Client: One glutamate stands out on this target, a JAB domain-containing protein from Bacillus. It sits near the end of a helix, and our 71-residue minibinder crowds around it.
Target sequence: MNEMFLTMNLNVHTEMIQAGLRNLPNEICGFLSGRNNSITTWTEMKNISSNHNTFFIHKETVEEALISIEKMSEEVIALAHSHPKTNPRPSYLDLRNHPNPTVKMVIVSFKYKNPILKCYDINKLTYKEISIFVNK
Starting binder: MKKIDKKEYEELSEGFEDFRKKFFKVPLKKVGVENEDELTPNMLPKVIKMKKRFLKYIGLFIYFYLRQLLN

Here is the predicted structure of the unmutated complex.
């Protein structure tokens, strides 16, 4: 019983899926935060790029998200983004650019009729899937 | 990787310091002070945790900056 796992509130899962659907074919990005491996909040960071093949978030948007999470007495558990057309596996760029091993990566794929959400522990260019369970 | 010029670097550095001040106000207020000079020894454990979170969040800033450059 040494395997790490995360939990996610159902409303957080629903909010994130709805945000992803509303923004297709564009990616969404945001923070999943909470306490003690329990994800209780989705904080979306909207892409403001007018160029449809780029993903750009103002630094102020990131700052506001982190301050909001701190105000809720929560901590960032995962950085989440969507794959509108590909499977939920990390790309090479996802792995190369992942900020540090203390933040998990969550990917939600809209490739299939039913969205698929996966969570990964990232270390440099390697990854390992982590169980994530949605609580009602 | 695109290299940033001196003016861009200075603007980023000023923005980062501004964020640091805003971010630290949150946990300082929770322990009932306005600045680090007012901290007492019994407040240190919460301050240490806050500084660790901030170090994690520096990496998040760098990630978003690099992702914009590489995409």
């Amino acid at each position: 019983m040494n395997e790490m796992f995360l939990t996610m509130n159902l409303n957080v899962h629903t909010e994130m899926i709805q945000a992803g659907l509303r923004n297709l074919p564009n990616e969404i990005c945001g923070f999943l935060s909470g306490r003690n491996n329990s994800i209780t909040t989705w904080t979306e960071m909207k892409n403001i790029s007018s160029n449809h093949n780029t993903f750009f978030i103002h630094k102020e948007t990131v700052e506001e998200a982190l301050i909001s999470i701190e105000k809720m007495s929560e901590e960032v558990i995962a950085l989440a983004h969507s794959h509108p057309k590909t499977n939920p596996r990390p790309s090479y760029l996802d792995l190369r650019n992942h900020p540090n091993p203390t933040v998990k990566m969550v990917i939600v794929s809209f490739k299939y009729k039913n969205p698929i959400l996966k969570c990964y522990d990232i270390n440099k260019l390697t990854y390992k899937e982590i169980s994530i369970f949605v609580n009602k | 990787m695109k290299k940033i010029d001196k003016k861009e670097y200075e603007e980023l550095s000023e923005g980062f310091e501004d964020f640091r001040k805003k971010f630290f106000k949150v946990p300082l207020k929770k322990v009932g002070v306005e600045n680090e000079d007012e901290l007492t020894p019994n407040m240190l454990p919460k301050v240490i945790k806050m500084k660790k979170r901030f170090l994690k969040y520096i990496g998040l800033f760098i990630y978003f900056y690099l992702r914009q450059l590489l995409n």
What does the binder do there?

Consultant: That residue is the target's Glu70. Binder residues Phe23 and Val26, on helix 1, pack against it, Lys30 hydrogen-bonds to its backbone, and Arg53, on helix 2, forms a salt bridge with it. Further along, helix 2 covers a greasy patch that includes the target's Phe31, Val76 and Leu79. All of this, the poses and the binding verdicts alike, comes from computation; nothing has been measured. I call the best design so far the parent, and each candidate is compared with it.

Client: The first candidate combines Gly15Ala on helix 1 with Leu60Ile and Tyr65Ala on helix 2. What were those residues doing?

Consultant: Gly15 only grazes the target's Glu63, and Tyr65 has no steady contact. Leu60 packs on Phe31, Val76, Pro99 and Val103. With all three swaps, predicted binding is improved, so they become part of the parent. Ala15 and Ala65 now both rest on the target's Lys59, while Ile60 keeps only Phe31 and Pro99. Binder Lys22 also gains a salt bridge with Glu63. Perhaps the small alanines let the helices sit closer to Lys59, but the three effects can't be separated.

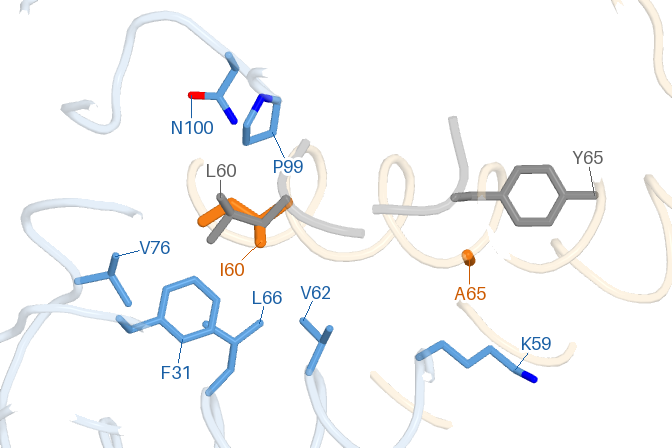
Leu60Ile and Tyr65Ala near the target's Phe31, Lys59, Val76 and Pro99, with old side chains gray, new ones orange and target residues blue. Throughout, dashed lines are the polar contacts of just the one model drawn; only those that persist from model to model count as bonds in the text.

Client: Next, Ile60Leu restores the original leucine, alongside Gln68Ser near the end of helix 2. Ile60 packs on Phe31 and Pro99, and Gln68 hydrogen-bonds to the backbone of Lys59. What follows?

Consultant: Predicted binding is reduced, and the parent stays as it was. The contacts don't say why: Leu60 regains Val103, and Ser68 keeps the hydrogen bond and also touches Phe56. Nor can the loss be assigned to either swap.

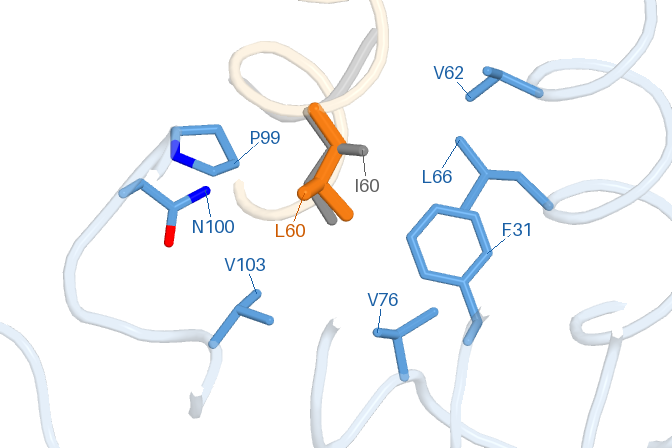
Ile60Leu beside the target's Phe31, Val76, Pro99 and Val103.

Client: Now three swaps on helix 2: Lys56Glu, Phe61Asp and Gln68Trp.

Consultant: Lys56 is busy. Its side chain forms a salt bridge with Glu75 and a hydrogen bond to the backbone of Val76, its own backbone bonds to Asn100, and it packs on Thr102. Phe61 lies on Lys59, and Gln68 bonds to that lysine's backbone. For this candidate, predicted binding is greatly reduced, and the model finds no placement it trusts, so there are no new contacts to read. One likely contributor is Glu56, whose negative charge would face Glu75, though three swaps share the blame.

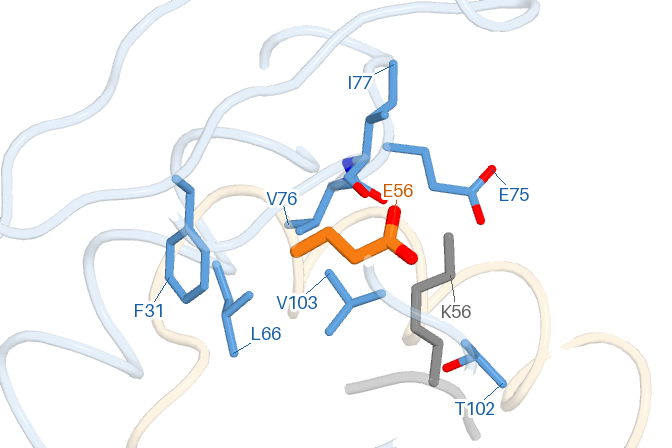
Lys56Glu laid onto the parent's pose, near the target's Glu75, Val76 and Thr102.

Client: What about Lys56Phe alone, with the same lysine contacts at stake?

Consultant: Here too, predicted binding is greatly reduced, and the docking is again uncertain. This time the result belongs to one position. Phenylalanine has no charge to pair with Glu75, which probably matters more than any greasy contact it could offer.

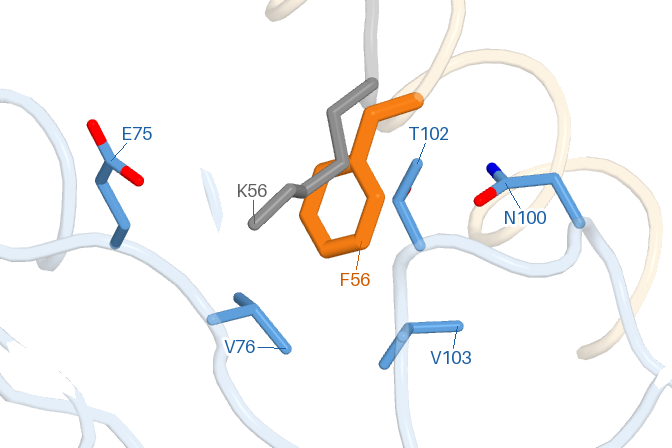
Lys56Phe near the target's Glu75, Val76, Asn100 and Thr102.

Client: The next candidate has Phe19Trp and Lys30Met on helix 1, plus Tyr63Phe on helix 2.

Consultant: Phe19 packs on Glu63 and Leu66. Lys30 hydrogen-bonds to Ser73 and to the backbone of Glu70. Tyr63 bonds to Asn97, side chain and backbone, and packs on Asn97 and Pro99. Together the swaps leave predicted binding much reduced, with no dependable pose. Methionine can't replace lysine's hydrogen bonds, and phenylalanine lacks tyrosine's hydroxyl, so lost polar contacts are a fair guess, but which swap hurts most is unknown.

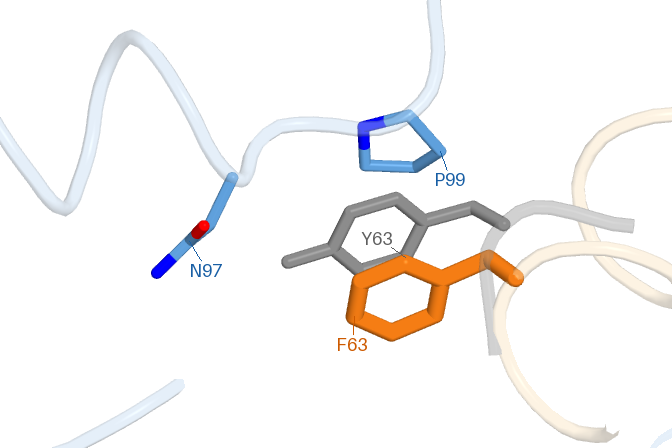
Tyr63Phe laid onto the parent's pose, near the target's Asn97 and Pro99.

Client: Then Phe19Ile and Val26Ala on helix 1, with Gly59Gln on helix 2?

Consultant: Phe19 touches Glu63 and Leu66, Val26 packs on Glu70 and Lys71, and Gly59 just brushes Pro99 and Asn100. Predicted binding falls a long way; it is greatly reduced, and the model can't settle the complex. Two of the swaps shrink greasy side chains and the third adds bulk where there was none. Any of them could be responsible.

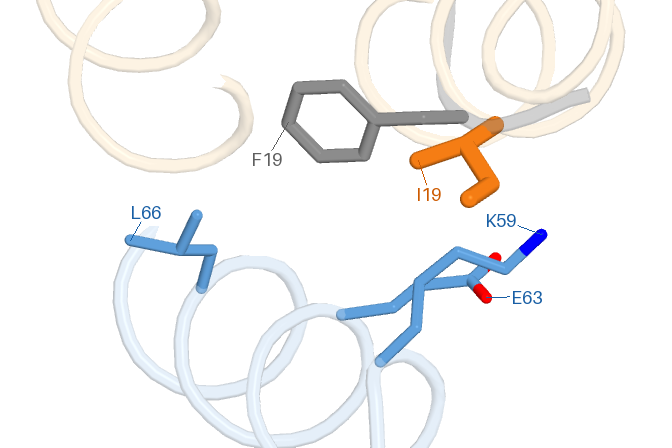
Phe19Ile near the target's Lys59, Glu63 and Leu66.

Client: Try Phe19Trp by itself. The phenylalanine rests on Glu63 and Leu66.

Consultant: Predicted binding is greatly reduced, although the pose can be read this time. Trp19 still covers Glu63 and Leu66 and even adds Ile67. Around it, however, Lys22 loses its salt bridge with Glu63, and Ala65 loses Lys59. The larger ring system probably disturbs its neighbors, so more contact at one position doesn't mean a better interface.

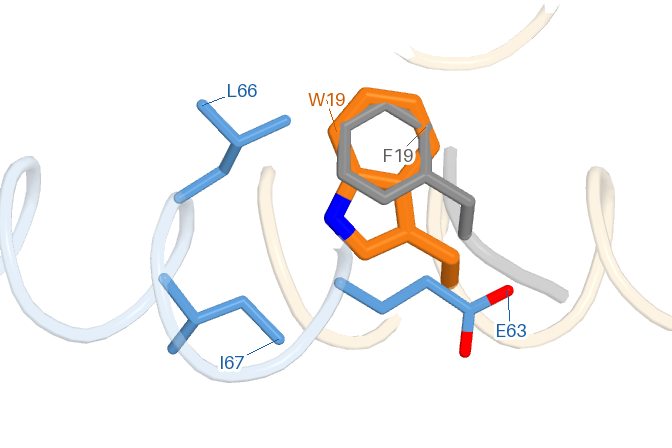
Phe19Trp near the target's Glu63, Leu66 and Ile67.

Client: On helix 2, the next pair is Arg53Glu and Phe61Tyr.

Consultant: Arg53 forms a salt bridge with Glu70 and packs on Glu75, while Phe61 lies against Lys59. The verdict is severe: predicted binding is greatly reduced, without a credible pose. Glu53 would put a negative charge beside two target glutamates, a plausible cause, but this pair alone can't clear or convict Tyr61.

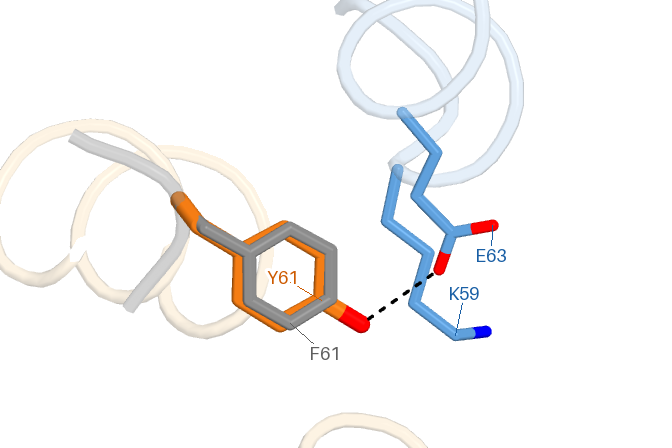
Phe61Tyr near the target's Lys59 and Glu63.

Client: And Phe19Leu alone, at the spot facing Glu63 and Leu66?

Consultant: Predicted binding is again greatly reduced, and the position of the binder becomes unclear. Leucine is greasy but smaller and not aromatic. Since tryptophan also fails alone, this site seems to want something of phenylalanine's size and shape.

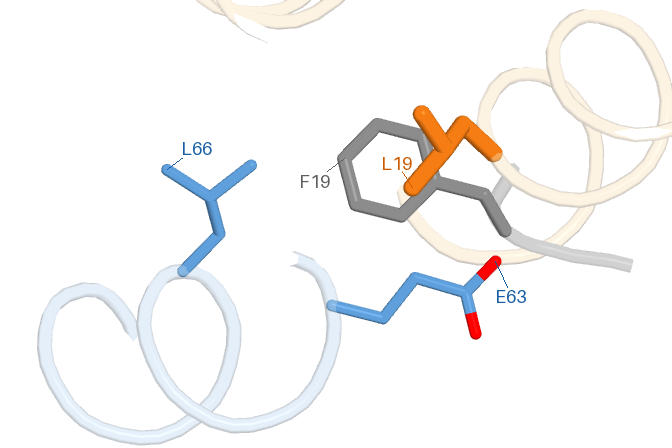
Phe19Leu near the target's Glu63 and Leu66.

Client: Three helix 2 swaps follow: Gly59Arg, Ile60Leu and Phe64Tyr.

Consultant: Gly59 barely reaches Pro99 and Asn100, Ile60 packs on Phe31 and Pro99, and Phe64 is tucked against Ile57, Val62 and Leu79. Combined, they leave predicted binding greatly reduced, and no reliable contacts emerge. Tyr64 would bring a polar hydroxyl to a greasy setting, and Arg59 adds bulk and charge. Either may contribute; the candidate doesn't separate them.

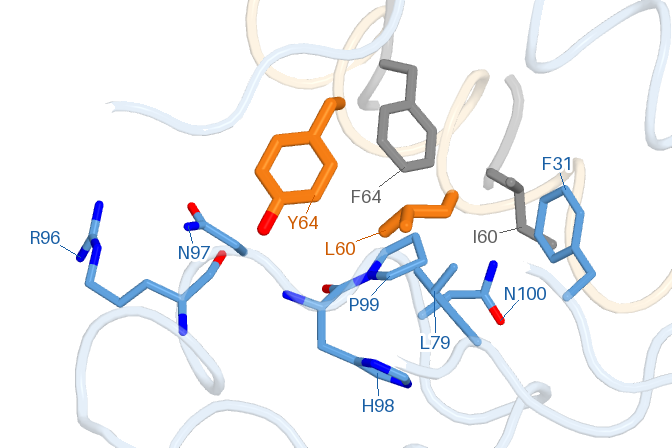
Phe64Tyr and Ile60Leu laid onto the parent's pose, near the target's Phe31, Leu79, Asn97 and Pro99.

Client: Arg53Asp is next, as a single swap. The arginine pairs with Glu70 and packs on Glu75.

Consultant: Predicted binding is greatly reduced, and the model loses confidence in where the binder sits. With nothing else changed, the loss is tied to position 53. Aspartate reverses the charge next to Glu70 and Glu75, so repulsion replacing attraction is the likely reason.

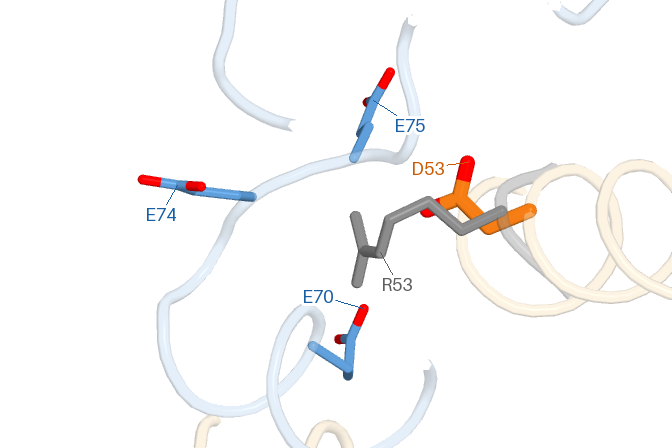
Arg53Asp near the target's Glu70, Glu74 and Glu75.

Client: Gln68Glu, also alone. The glutamine's one contact is its hydrogen bond to the backbone of Lys59.

Consultant: With this swap, predicted binding is improved, and Glu68 joins the parent. It keeps that hydrogen bond, adds a salt bridge with Lys59's side chain, and packs on Phe56 and His58. It also lies near Glu60, a like charge. The attraction to Lys59 presumably outweighs that repulsion.

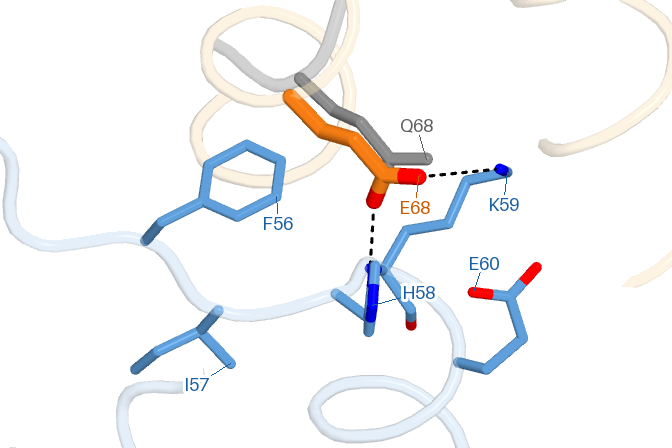
Gln68Glu near the target's Phe56, His58, Lys59 and Glu60.

Client: Phe54Tyr on helix 2 changes a residue with no steady target contact. Does it matter?

Consultant: Predicted binding is unchanged, so the swap isn't carried forward. Tyr54 has no steady contact either, and the one difference is that Phe64 now reaches the target's Phe55. A residue that doesn't touch the target has little direct leverage on it.

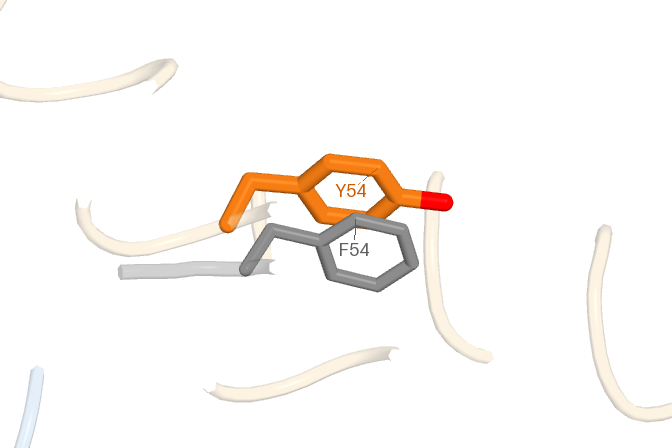
Phe54Tyr, with no target residue close enough to be drawn.

Client: Now Val26Gly on helix 1 with Asn71Met at the binder's tail. Val26 packs on Glu70 and Lys71; Asn71 only skims Phe56.

Consultant: Predicted binding is reduced, and the parent stands. Met71 does pack on Phe56, but Gly26 has no steady contact, and Lys30 loses its hydrogen bond to Glu70's backbone. Glycine has no side chain to cover Glu70 and Lys71, which probably costs more than the methionine brings, though the swaps weren't tried apart.

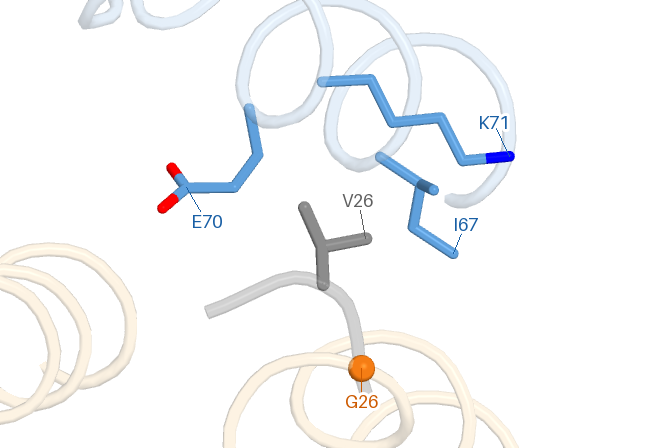
Val26Gly near the target's Ile67, Glu70 and Lys71.

Client: The next trio is Ala15Val on helix 1 with Tyr57Phe and Glu68Ala on helix 2.

Consultant: Ala15 rests on Lys59. Tyr57 packs on Leu66 and Val76 and hydrogen-bonds to Val76's backbone. Glu68 holds Lys59 by salt bridge and hydrogen bond. After the swaps, predicted binding is greatly reduced, and the model offers no firm arrangement. Phe57 has no hydroxyl for the bond to Val76, and Ala68 has no charge for Lys59. Both losses look costly, but their shares are unknown.

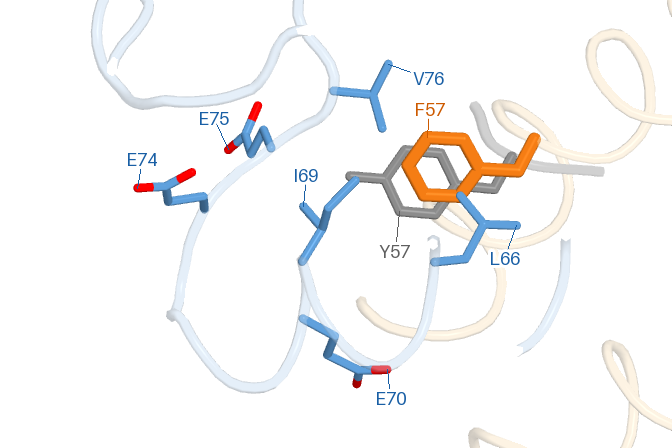
Tyr57Phe near the target's Leu66, Glu70, Glu75 and Val76.

Client: Consider Lys22Arg on helix 1 together with Lys56Val and Ala65Lys on helix 2.

Consultant: Lys22 pairs with Glu63, and Ala65 sits on Lys59. Lys56 has its salt bridge with Glu75, its bonds to Val76 and Asn100, and packing on Thr102 and Val103. Predicted binding is greatly reduced, again without a trustworthy pose. Val56 can't pair with Glu75, in line with the failure of Phe56 alone. Lys65 would also bring a positive charge close to Lys59, so the valine may not be the only problem.

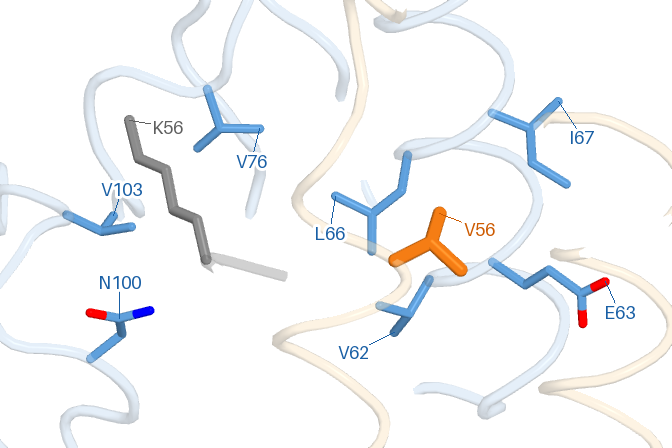
Lys56Val laid onto the parent's pose, near the target's Leu66, Val76, Asn100 and Val103.

Client: Phe54Tyr returns, now paired with Phe61Tyr. Residue 54 has no steady contact, and Phe61 packs on Lys59.

Consultant: Predicted binding is improved, and both tyrosines enter the parent. Tyr61 touches Glu63 as well as Lys59, and Ile60 regains Val103. There are costs: Arg53 no longer packs on Glu75, and Lys56 loses Val103 and its backbone bond to Asn100. Because Tyr54 alone changed nothing, Tyr61 is the likelier source of the gain, perhaps because its polar hydroxyl suits charged surroundings. Tyr61 hasn't been tried alone in this parent, so a joint effect remains possible.

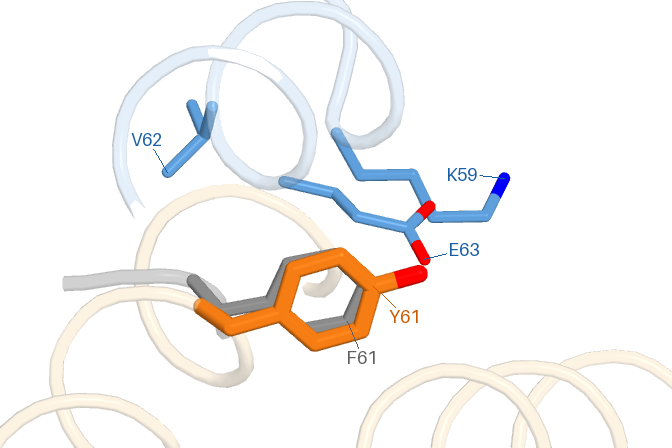
Phe61Tyr near the target's Lys59, Val62 and Glu63.

Client: And Phe64Ile alone, where the phenylalanine packs on Ile57, Val62 and Leu79?

Consultant: Predicted binding is greatly reduced, and the binder no longer has a clear seat. Isoleucine is greasy too, so greasiness alone isn't enough. The smaller, non-aromatic side chain probably fills this spot less well.

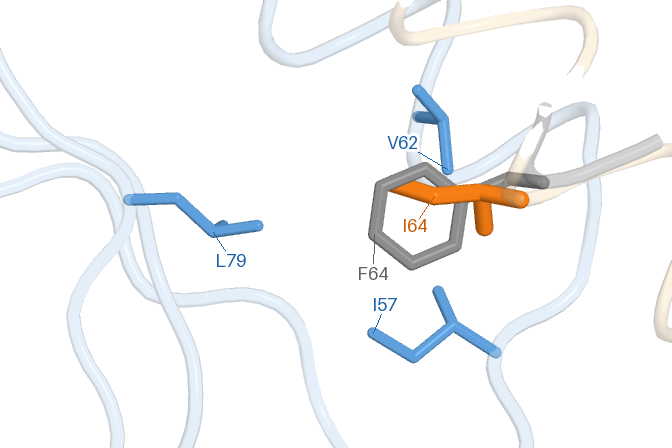
Phe64Ile near the target's Ile57, Val62 and Leu79.

Client: Which design is the overall best?

Consultant: The parent that gained Tyr54 and Tyr61. It differs from the start by Gly15Ala, Phe54Tyr, Leu60Ile, Phe61Tyr, Tyr65Ala and Gln68Glu, and its predicted binding is far better than the starting design's. In its final pose, Glu68 keeps the hydrogen bond to Lys59's backbone, though the salt bridge is no longer seen.
Final binder: MKKIDKKEYEELSEAFEDFRKKFFKVPLKKVGVENEDELTPNMLPKVIKMKKRYLKYIGIYIYFALRELLN

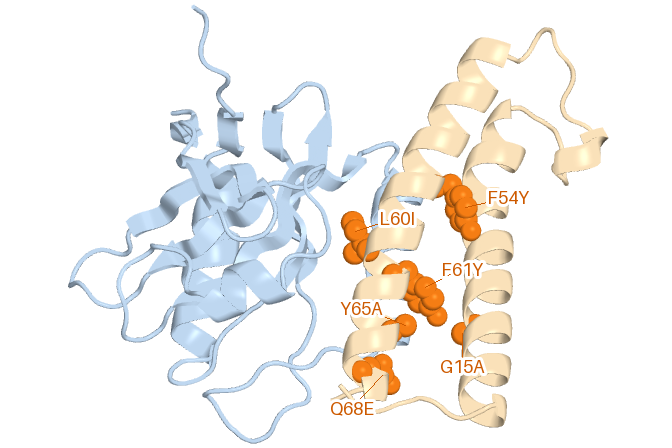
The whole final complex, with the target pale blue, the binder pale orange, and the side chains that differ from the start shown as orange spheres.

Client: So what does this target want from a binder?

Consultant: The predictions favor positive charge facing the target's acidic stretch. Arg53 answers Glu70, and Lys56 answers Glu75; aspartate at 53 and phenylalanine at 56 each fail alone. Avoid acids at both positions.

They also favor phenylalanine at 19, against Glu63 and Leu66, and at 64, against Ile57, Val62 and Leu79. Leucine and tryptophan fail alone at 19, as does isoleucine at 64. Tyrosine at 64 failed only in company, so it is merely doubtful.

Around Lys59, small alanines at 15 and 65 and an acid at 68 look favorable. Only the acid was tested alone. Tyrosine at 61 is promising for its reach to Lys59 and Glu63.

Other advice is more tentative, because the swaps came in groups. Keep the hydrogen-bonding side chains of Lys30, Tyr57 and Tyr63, and keep valine at 26 to cover Glu70 and Lys71. Isoleucine at 60 belongs to the best design, but its own contribution is unproven, and bulk at Gly59 has appeared only in candidates that failed.